Student: The target is the bacterial ATP-dependent Clp protease adapter protein ClpS: MSKQNLEEIIQTGIADTELSTEISTAIKRPRKYKVLLLNDDYTPMDFVVEVLKHFFHLNEEVAIQVMLQVHFQGKGVCGVFTRDIAETKVALVNEYARMNQHPLLSSMEPE

The starting antibody Fv, numbered sequentially along its heavy (H:) and light (L:) chains, is: VH: QITLKESGPTLVKPTQTLTLTCTFSGFSFDPRRSGVSWIRQPPGKALEWLALIIYNDNKYNNPSLKSRLTVTKDTSKNQVVLTMTNMDPVDTATYYCARNGRQMFFEYWGQGTLVTVSS VL: DIQMTQSPSSLSTSVGDRVTITCRASQGIIFMLAWYQQKPGKAPKLLIYEISNLQSGVASRFSGSGSGTDFTFTISSLQPEDVATYFCQQSFRTPETFGQGTKLEIK

The two are predicted to dock like this:
Amino acid sequence: MSKQNLEEIIQTGIADTELSTEISTAIKRPRKYKVLLLNDDYTPMDFVVEVLKHFFHLNEEVAIQVMLQVHFQGKGVCGVFTRDIAETKVALVNEYARMNQHPLLSSMEPE
Amino acid sequence: QITLKESGPTLVKPTQTLTLTCTFSGFSFDPRRSGVSWIRQPPGKALEWLALIIYNDNKYNNPSLKSRLTVTKDTSKNQVVLTMTNMDPVDTATYYCARNGRQMFFEYWGQGTLVTVSS
Amino acid sequence: DIQMTQSPSSLSTSVGDRVTITCRASQGIIFMLAWYQQKPGKAPKLLIYEISNLQSGVASRFSGSGSGTDFTFTISSLQPEDVATYFCQQSFRTPETFGQGTKLEIK
């Protein structure tokens, strides 16, 4: 279990009894999360490729493969991260998309 | 059934502001990712995409015309409005409103309205 | 902006002939290409999207192919009602851009 997961539990201010139970569960194995992009009909594909290269450090060929997954399957997996990193990636991508007036949406789900 | 129809003046003088209204039916600007584009075609020339407005009020203008274009919507009236400032004779064109089906491929078009810019 | 260049600019041929029109993008657009038909005084009609997908209600004599920057539109057997201007469009990058068109006539 990573230090980040333990710190997150403590920072949420959970009651001592609930914290003890959650710490015990969290000590087993840190959960990883998929970060996703969701398809829409308005975000240009070149912007999706830019997001994948910039925020997920994918090369152009892999970024295009993920973009195709988004297009044909409705969603694509950008990477797999610990909870804190995944949350940060989702927030940064969504903020960047809104700054550029694109409806592109990032989300996360357990691996 | 999705329909779109353009309305507005057909003759405008140079330097004036053009205002066109697109009235549509068969879809709404709800959270189902609806959007309307404006596209023009000068006589005998290629189509030119002008602007897009979507359900969440996001707006996109063609960079070549960005400062001249304003697009707004009125969801209660099923209308999208294009405003284009400082009209010039080179802006003479048929103006269409259109809606994409999948991605930005334009499946649904209004009949178009010819706007002539001359003194 | 991505420029779309069509060839030829006009074409005159006979009923029943095979028609081929090409479209070149100034840079790669993957598969984000459509073909439209436009008859005089009418709005464009979407025929093909994503290179080769036939729009609902479009006759099977129309087809598309290509990849990357080079794309082809084909009418397998020209019919009298196919007299129109045809043009391509990319939607890979904003602003979406259109080819100059190919005027198709019957001899």
């Amino acid at each position: 279990m990573s230090k980040q997961n333990l710190e997150e539990i403590i920072q949420t201010g959970i009651a001592d009894t609930e914290l003890s139970t959650e710490i015990s569960t969290a000590i087993k194995r840190p959960r990883k999360y998929k970060v996703l992009l969701l398809n829409d009909d308005y975000t240009p594909m070149d912007f999706v490729v830019e997001v994948l290269k910039h925020f997920f450090h994918l090369n152009e060929e892999v970024a295009i493969q993920v973009m195709l997954q988004v297009h044909f399957q409705g969603k694509g997996v950008c990477g797999v991260f610990t909870r804190d990193i995944a949350e940060t990636k989702v927030a940064l991508v969504n903020e960047y998309a809104r700054m550029n007036q694109h409806p592109l949406l990032s989300s996360m789900e357990p691996e | 059934q999705i329909t779109l129809k353009e309305s507005g003046p057909t003759l405008v003088k140079p330097t004036q502001t053009l205002t066109l209204t697109c009235t549509f039916s068969g879809f709404s600007f709800d959270p189902r990712r609806s959007g309307v584009s404006w596209i023009r075609q000068p006589p005998g020339k290629a189509l030119e995409w002008l602007a897009l407005i979507i359900y969440n009020d996001n707006k996109y203008n063609n960079p070549s015309l960005k400062s001249r274009l304003t697009v707004t919507k009125d969801t209660s009236k099923n209308q999208v409005v294009l405003t284009m400032t400082n009209m010039d004779p080179v802006d003479t064109a048929t103006y269409y409103c259109a809606r994409n089906g999948r991605q930005m491929f334009f499946e649904y078009w209004g009949q178009g309205t010819l706007v002539t810019v001359s003194s | 902006d991505i420029q779309m260049t069509q060839s030829p600019s006009s074409l005159s041929t006979s009923v029943g002939d095979r028609v081929t029109i090409t479209c070149r993008a100034s840079q790669g657009i993957i598969f984000m290409l459509a073909w439209y038909q436009q008859k005089p005084g009418k709005a464009p009609k979407l025929l093909i999207y994503e290179i080769s997908n036939l729009q609902s209600g479009v006759a099977s004599r129309f087809s598309g192919s290509g990849s990357g920057t080079d794309f082809t539109f084909t009418i397998s057997s020209l019919q009298p009602e196919d007299v129109a201007t045809y043009f391509c469009q990319q939607s890979f990058r904003t602003p979406e851009t259109f080819g100059q068109g190919t005027k198709l006539e019957i001899k």

Tutor: Every structure and binding outcome here is a computed prediction, untested by experiment.

Student: The first trial pairs H:R102K with H:Q103G in CDR-H3. Both original residues hydrogen-bond to target H71. The glutamine also bonds to the target's D40 backbone, uses its own backbone to bond to D41, and rests against D41 and H71. Give me a call: keep, cut, or indifferent?

Tutor: Cut; predicted binding worsens sharply. No reliable bound arrangement emerges, so there are no new contacts to read, and this pair alone cannot tell us which mutation is responsible. The starting design remains the template, the best design so far.

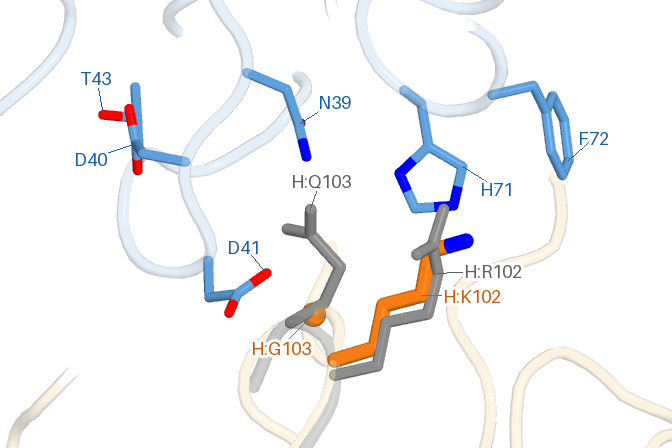
H:R102K and H:Q103G, with old side chains gray and new ones orange, beside target N39, D40, D41, T43, H71 and F72 in blue. The close-ups each come from a single predicted structure, whose polar contacts are dashed; only those that persist from model to model count as bonds in the text.

Student: H:Q103I replaces only that glutamine, the partner of target D40, D41 and H71. Is the variant worth synthesizing if my goal is tighter binding?

Tutor: No, it is predicted to bind far worse. Its placement on the target is uncertain. Isoleucine branches close to the backbone and has no polar tip, so it probably cannot match glutamine's reach or hydrogen bonds.

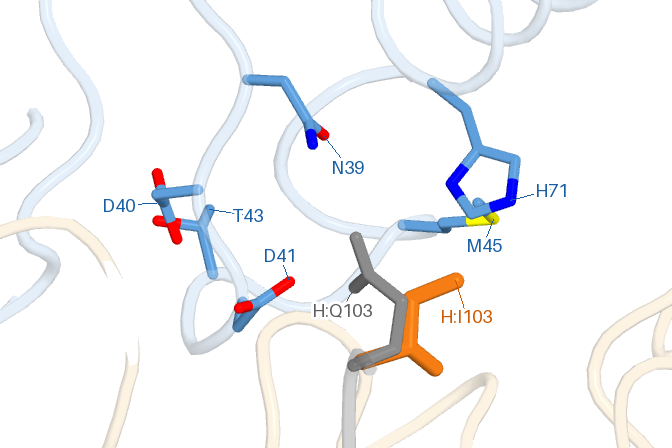
H:Q103I laid onto the template's pose, near target N39, D40, D41, T43, M45 and H71.

Student: H:R102K alone changes the arginine that bonds to target H71. Is binding better afterward, or not?

Tutor: Not better; it is about unchanged in the prediction, and the template keeps arginine. Lysine only grazes target D41 and H71, which suggests that the hydrogen bond is dispensable, at least while the positive charge remains. It also points to H:Q103G as the likelier cause of the first trial's loss.

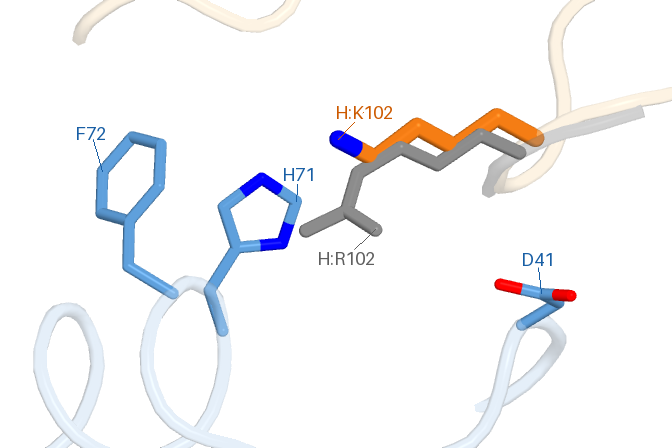
H:R102K beside target D41, H71 and F72.

Student: In CDR-H2, H:I54 lies against target Y42 and P103. How does H:I54V alter the way the binder recognises the target?

Tutor: Predicted recognition worsens greatly, and the complex cannot be modelled with confidence. Valine is only one carbon smaller, so the fit against those two rings may depend closely on isoleucine's shape.

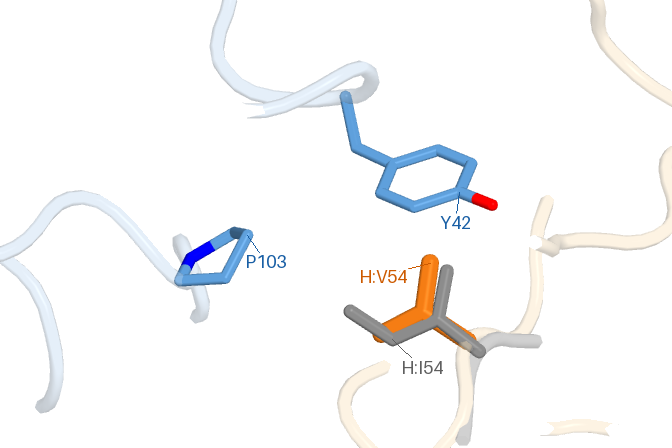
H:I54V with target Y42 and P103.

Student: L:F31, in CDR-L1, touches M45, L68, H71 and F72 on the target's helices. What is your call on L:F31T: keep, cut, or indifferent?

Tutor: Cut; modelled binding worsens. Threonine holds no lasting contact with the target, although neighbouring L:I30 gains one with target L68. A small, partly polar side chain is probably a poor cover for this largely hydrophobic patch.

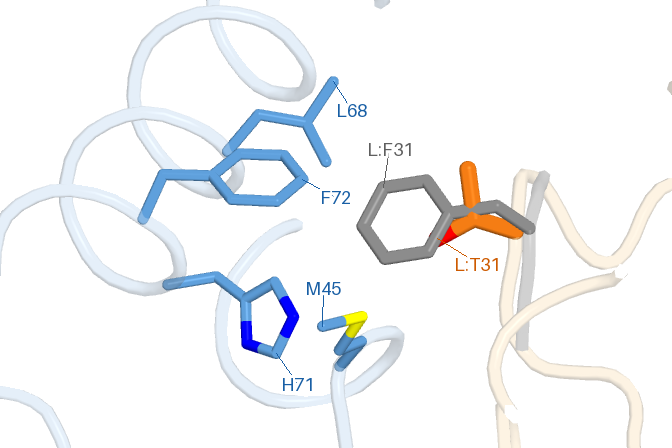
L:F31T facing target M45, L68, H71 and F72.

Student: Next come H:S34R and L:F92N together. The CDR-H1 serine only brushes target Y42, while the CDR-L3 phenylalanine lies against target M45 and D46 and makes backbone-to-backbone hydrogen bonds with both. Is this variant worth making for tighter binding?

Tutor: No, it is expected to bind worse. H:R34 still hardly reaches Y42. L:N92 bonds to D46 through backbone and side chain, but gives up the packing and the bond to M45. Elsewhere, H:N100 loses target Y42 and H:N58 loses its bond to target Q101, while contacts form with target D40, D41 and M67. Losing the aromatic ring may matter, but the two mutations' effects cannot be separated.

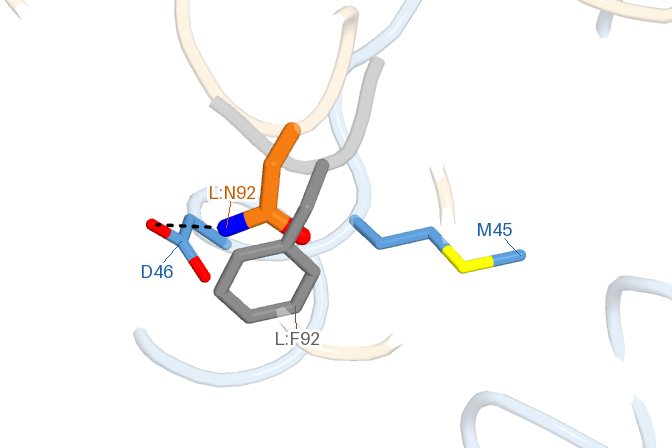
L:F92N next to target M45 and D46.

Student: Back at the arginine that bonds to target H71, is binding better after H:R102Q, or not?

Tutor: Not. It is predicted to be much worse, with no dependable pose. Glutamine can hydrogen-bond but is neutral, whereas the tolerated lysine is positive. I infer that charge matters here, perhaps because the target's acidic D41 is close.

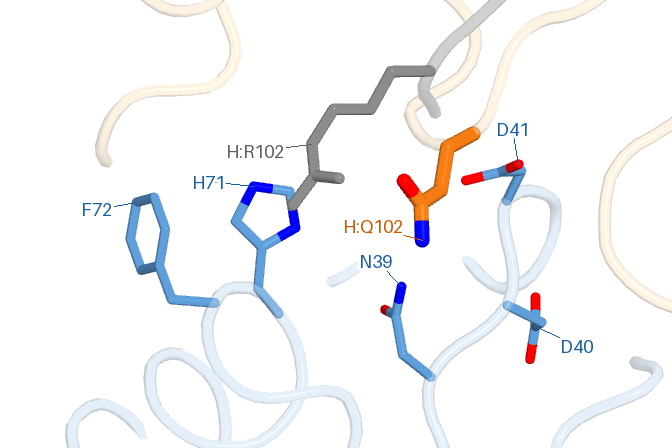
H:R102Q placed on the template's pose, with target N39, D40, D41, H71 and F72.

Student: H:Q103G by itself removes the side chain that lies against target D41 and H71 and bonds to D40 and H71. How does that alter recognition?

Tutor: Computed recognition worsens severely. Glycine makes only glancing contact with D41. H:N100 shifts its hydrogen bond from target Y42 to the D41 backbone, and new backbone bonds from H:D30 and H:S34 to Y42 do not compensate. Glutamine likely anchors the loop, and glycine may also make it too flexible.

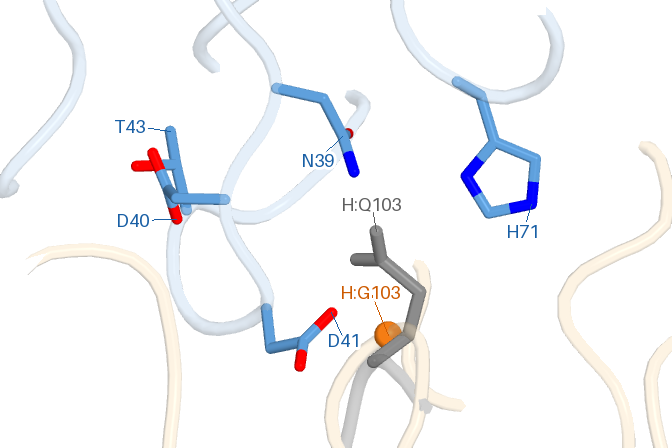
H:Q103G among target N39, D40, D41, T43 and H71.

Student: L:F31I replaces the ring that touches target M45, L68, H71 and F72. Keep, cut, or indifferent?

Tutor: Keep; predicted binding improves greatly, and this becomes the template. Isoleucine sits against L68 and F72, and L:I30 now reaches L68 too. That neighbouring contact also appears with threonine, so it cannot explain the gain alone. The site probably suits a fully hydrophobic side chain more compact than phenylalanine, even though it touches less of the target.

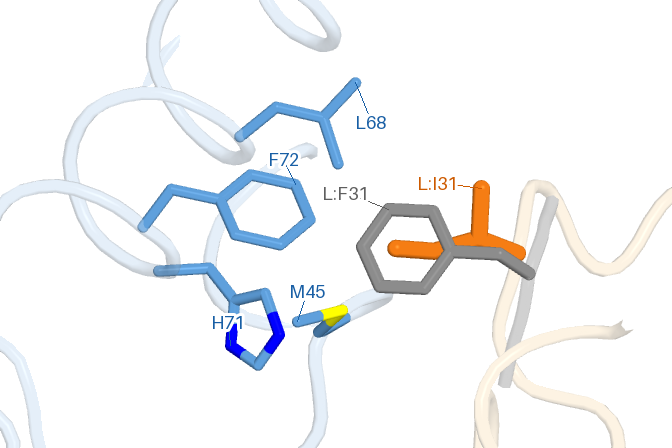
L:F31I facing target M45, L68, H71 and F72.

Student: On that template, take H:G35L with L:I30P. The CDR-H1 glycine's backbone bonds to target Y42, and the CDR-L1 isoleucine contacts target I64 and L68. Is the pair worth synthesizing?

Tutor: No, the prediction is far weaker binding, without a trustworthy pose. Leucine might crowd the space around Y42, and proline might bend CDR-L1 away from its hydrophobic partners. Either or both could be responsible.

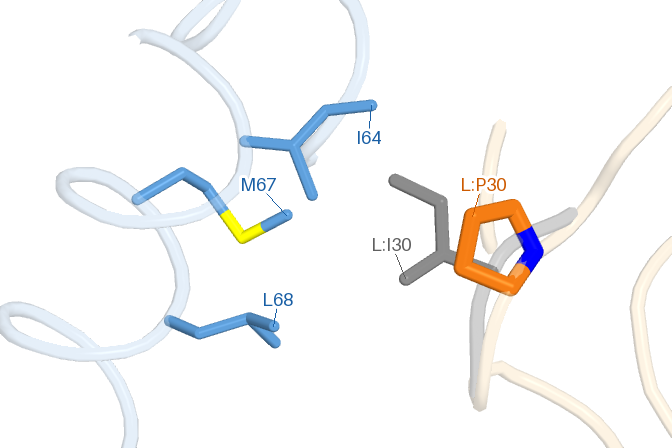
L:I30P overlaid on the template's pose, beside target I64, M67 and L68.

Student: H:I54F puts a ring where isoleucine meets target Y42 and P103. Is binding better, or not?

Tutor: Not. It is computed to be far worse, and the binder finds no convincing placement. With both smaller valine and larger phenylalanine faring badly, hydrophobicity seems insufficient here without a close match in size and shape.

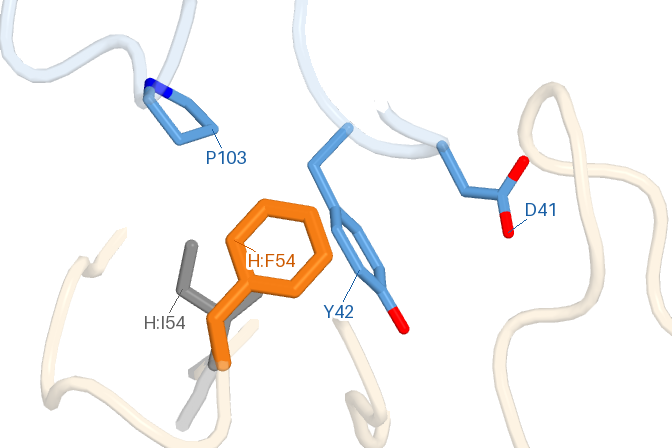
H:I54F laid onto the template's pose, near target D41, Y42 and P103.

Student: In this template, H:R102 both bonds to target H71 and leans on it. What does H:R102W do to recognition?

Tutor: Recognition is predicted to fall steeply, and the pose is too uncertain to assign contacts. Tryptophan could in principle stack on histidine, but it is bulky and, like glutamine, uncharged. That fits a preference for a flexible, positive side chain.

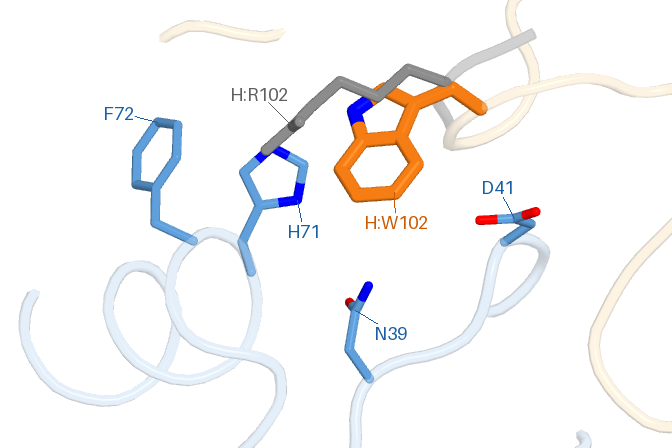
H:R102W with target N39, D41, H71 and F72.

Student: L:F92 has packing and backbone bonds with target M45 and D46. Give me a call on L:F92L: keep, cut, or indifferent?

Tutor: Cut; modelled binding worsens greatly. Leucine still touches both residues and keeps the backbone bond to M45, but the one to D46 goes, as does the bond from H:R33 to target Y42. Contacts appear elsewhere with target H102, M45 and M67. These shifts do not fully explain so large a drop, though the ring may help hold CDR-L3 in position.

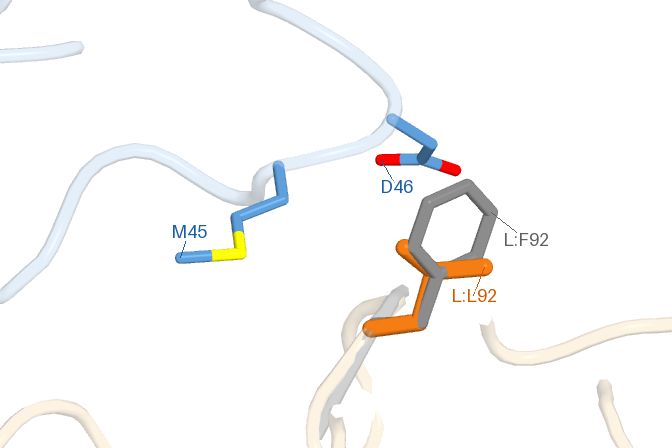
L:F92L beside target M45 and D46.

Student: Now consider H:Y60H with L:R93K. The CDR-H2 tyrosine bonds to the backbone of target Q101 and rests on Q101 and H102. The CDR-L3 arginine lies against target D46 and forms a salt bridge with it. Is this one worth synthesizing for tighter binding?

Tutor: Yes, likely worth it: predicted binding improves, and both mutations enter the template. Histidine keeps the Q101 contacts but leaves H102, and lysine touches D46 without the salt bridge. Hydrogen bonds from H:R33, H:N58 and H:Q103 to target Y42, Q101 and N39, respectively, also disappear. Such losses do not explain a gain, and this trial alone credits neither mutation.

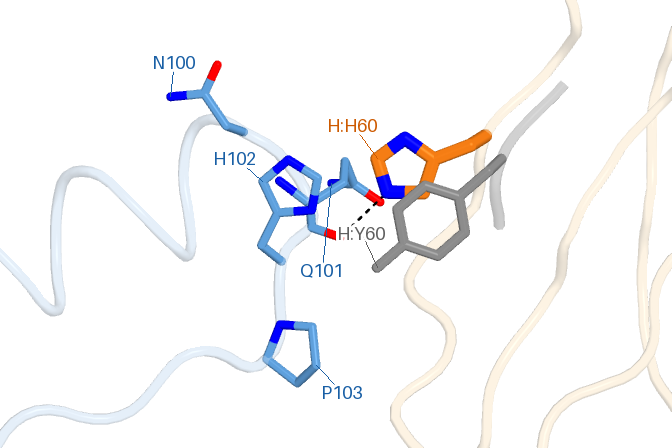
H:Y60H near target N100, Q101, H102 and P103.

Student: L:K93R reverts the lysine that rests on target D46. Is binding better after that, or not?

Tutor: Not better; it is predicted to be about the same, so lysine stays. The salt bridge returns, along with a bond from H:Q103 to target H71, without evident benefit. Since either residue serves here, H:Y60H probably accounts for the preceding gain. Perhaps its smaller ring fits more comfortably beside target Q101.

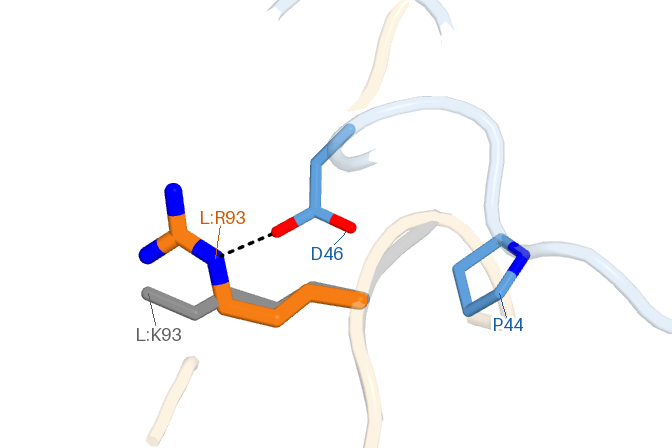
L:K93R with target P44 and D46.

Student: H:R102 now bonds to both the backbone and the side chain of target H71. How does H:R102K alter recognition in this setting?

Tutor: Predicted recognition is essentially unchanged, and the template retains arginine. Lysine again just skims target D41 and H71. Giving up those bonds at no clear cost strengthens the inference that charge is this position's main contribution.

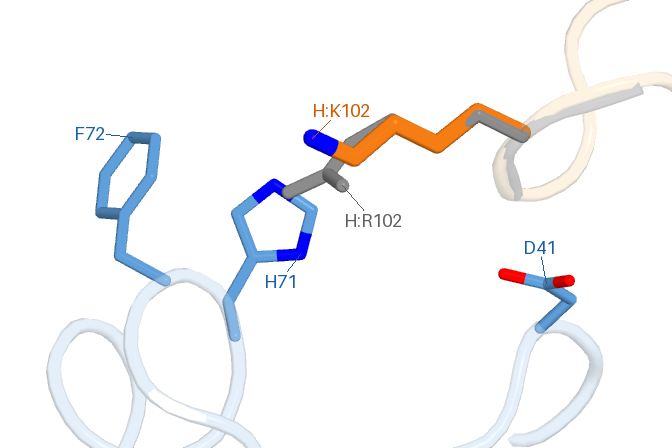
H:R102K alongside target D41, H71 and F72.

Student: What about H:L52A with H:Q103K? The CDR-H2 leucine presses on target Y42, while the glutamine bonds to target D40 and D41 and lies against D41 and H71. Keep, cut, or indifferent?

Tutor: Indifferent; computed binding is flat, and neither is carried forward. Alanine has no stable target contact, and Y42 also loses its bond to H:N100 and its packing with H:M104, though it regains the bond to H:R33. Lysine keeps glutamine's partners and adds a bond to target N39, while L:I31 picks up target M45. Unlike glycine or isoleucine, lysine is long with a polar tip, which may let it stand in. One mutation could also be masking the other's cost.

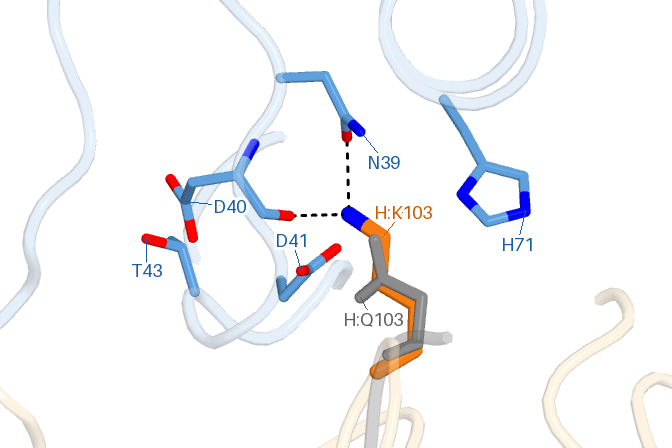
H:Q103K among target N39, D40, D41, T43 and H71.

Student: Which design comes out best overall?

Tutor: The template carrying L:F31I, H:Y60H and L:R93K. It is predicted to bind far better than the start, with a confidently modelled interface. Its sequence is: VH: QITLKESGPTLVKPTQTLTLTCTFSGFSFDPRRSGVSWIRQPPGKALEWLALIIYNDNKHNNPSLKSRLTVTKDTSKNQVVLTMTNMDPVDTATYYCARNGRQMFFEYWGQGTLVTVSS VL: DIQMTQSPSSLSTSVGDRVTITCRASQGIIIMLAWYQQKPGKAPKLLIYEISNLQSGVASRFSGSGSGTDFTFTISSLQPEDVATYFCQQSFKTPETFGQGTKLEIK

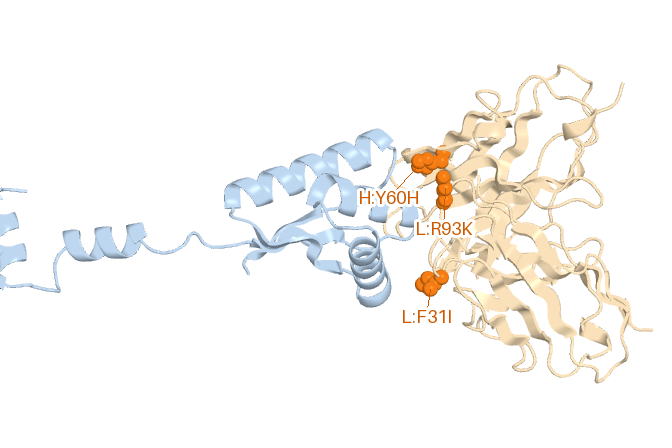
The whole final complex, with the target pale blue, the binder pale orange and the side chains that differ from the start as orange spheres.

Student: So what does this target want from a binder?

Tutor: Along the target's loops, the predictions favor a close fit around Y42, with hydrogen bonds from H:N100 and the H:G35 backbone, and isoleucine at H:54 spanning Y42 and P103. They favor a long, polar-tipped side chain at H:103 to reach target D40, D41 and H71, a positive one at H:102, and apparently histidine at H:60 beside target Q101.

On the helices, they favor compact, hydrophobic isoleucine at L:31 against target L68 and F72, and phenylalanine at L:92, with its backbone bonded to target M45 and D46. Arginine and lysine serve about equally at L:93.

They argue against resizing H:I54, removing the charge at H:102, putting glycine or isoleucine at H:103, using a small polar residue at L:31, or giving up the ring at L:92.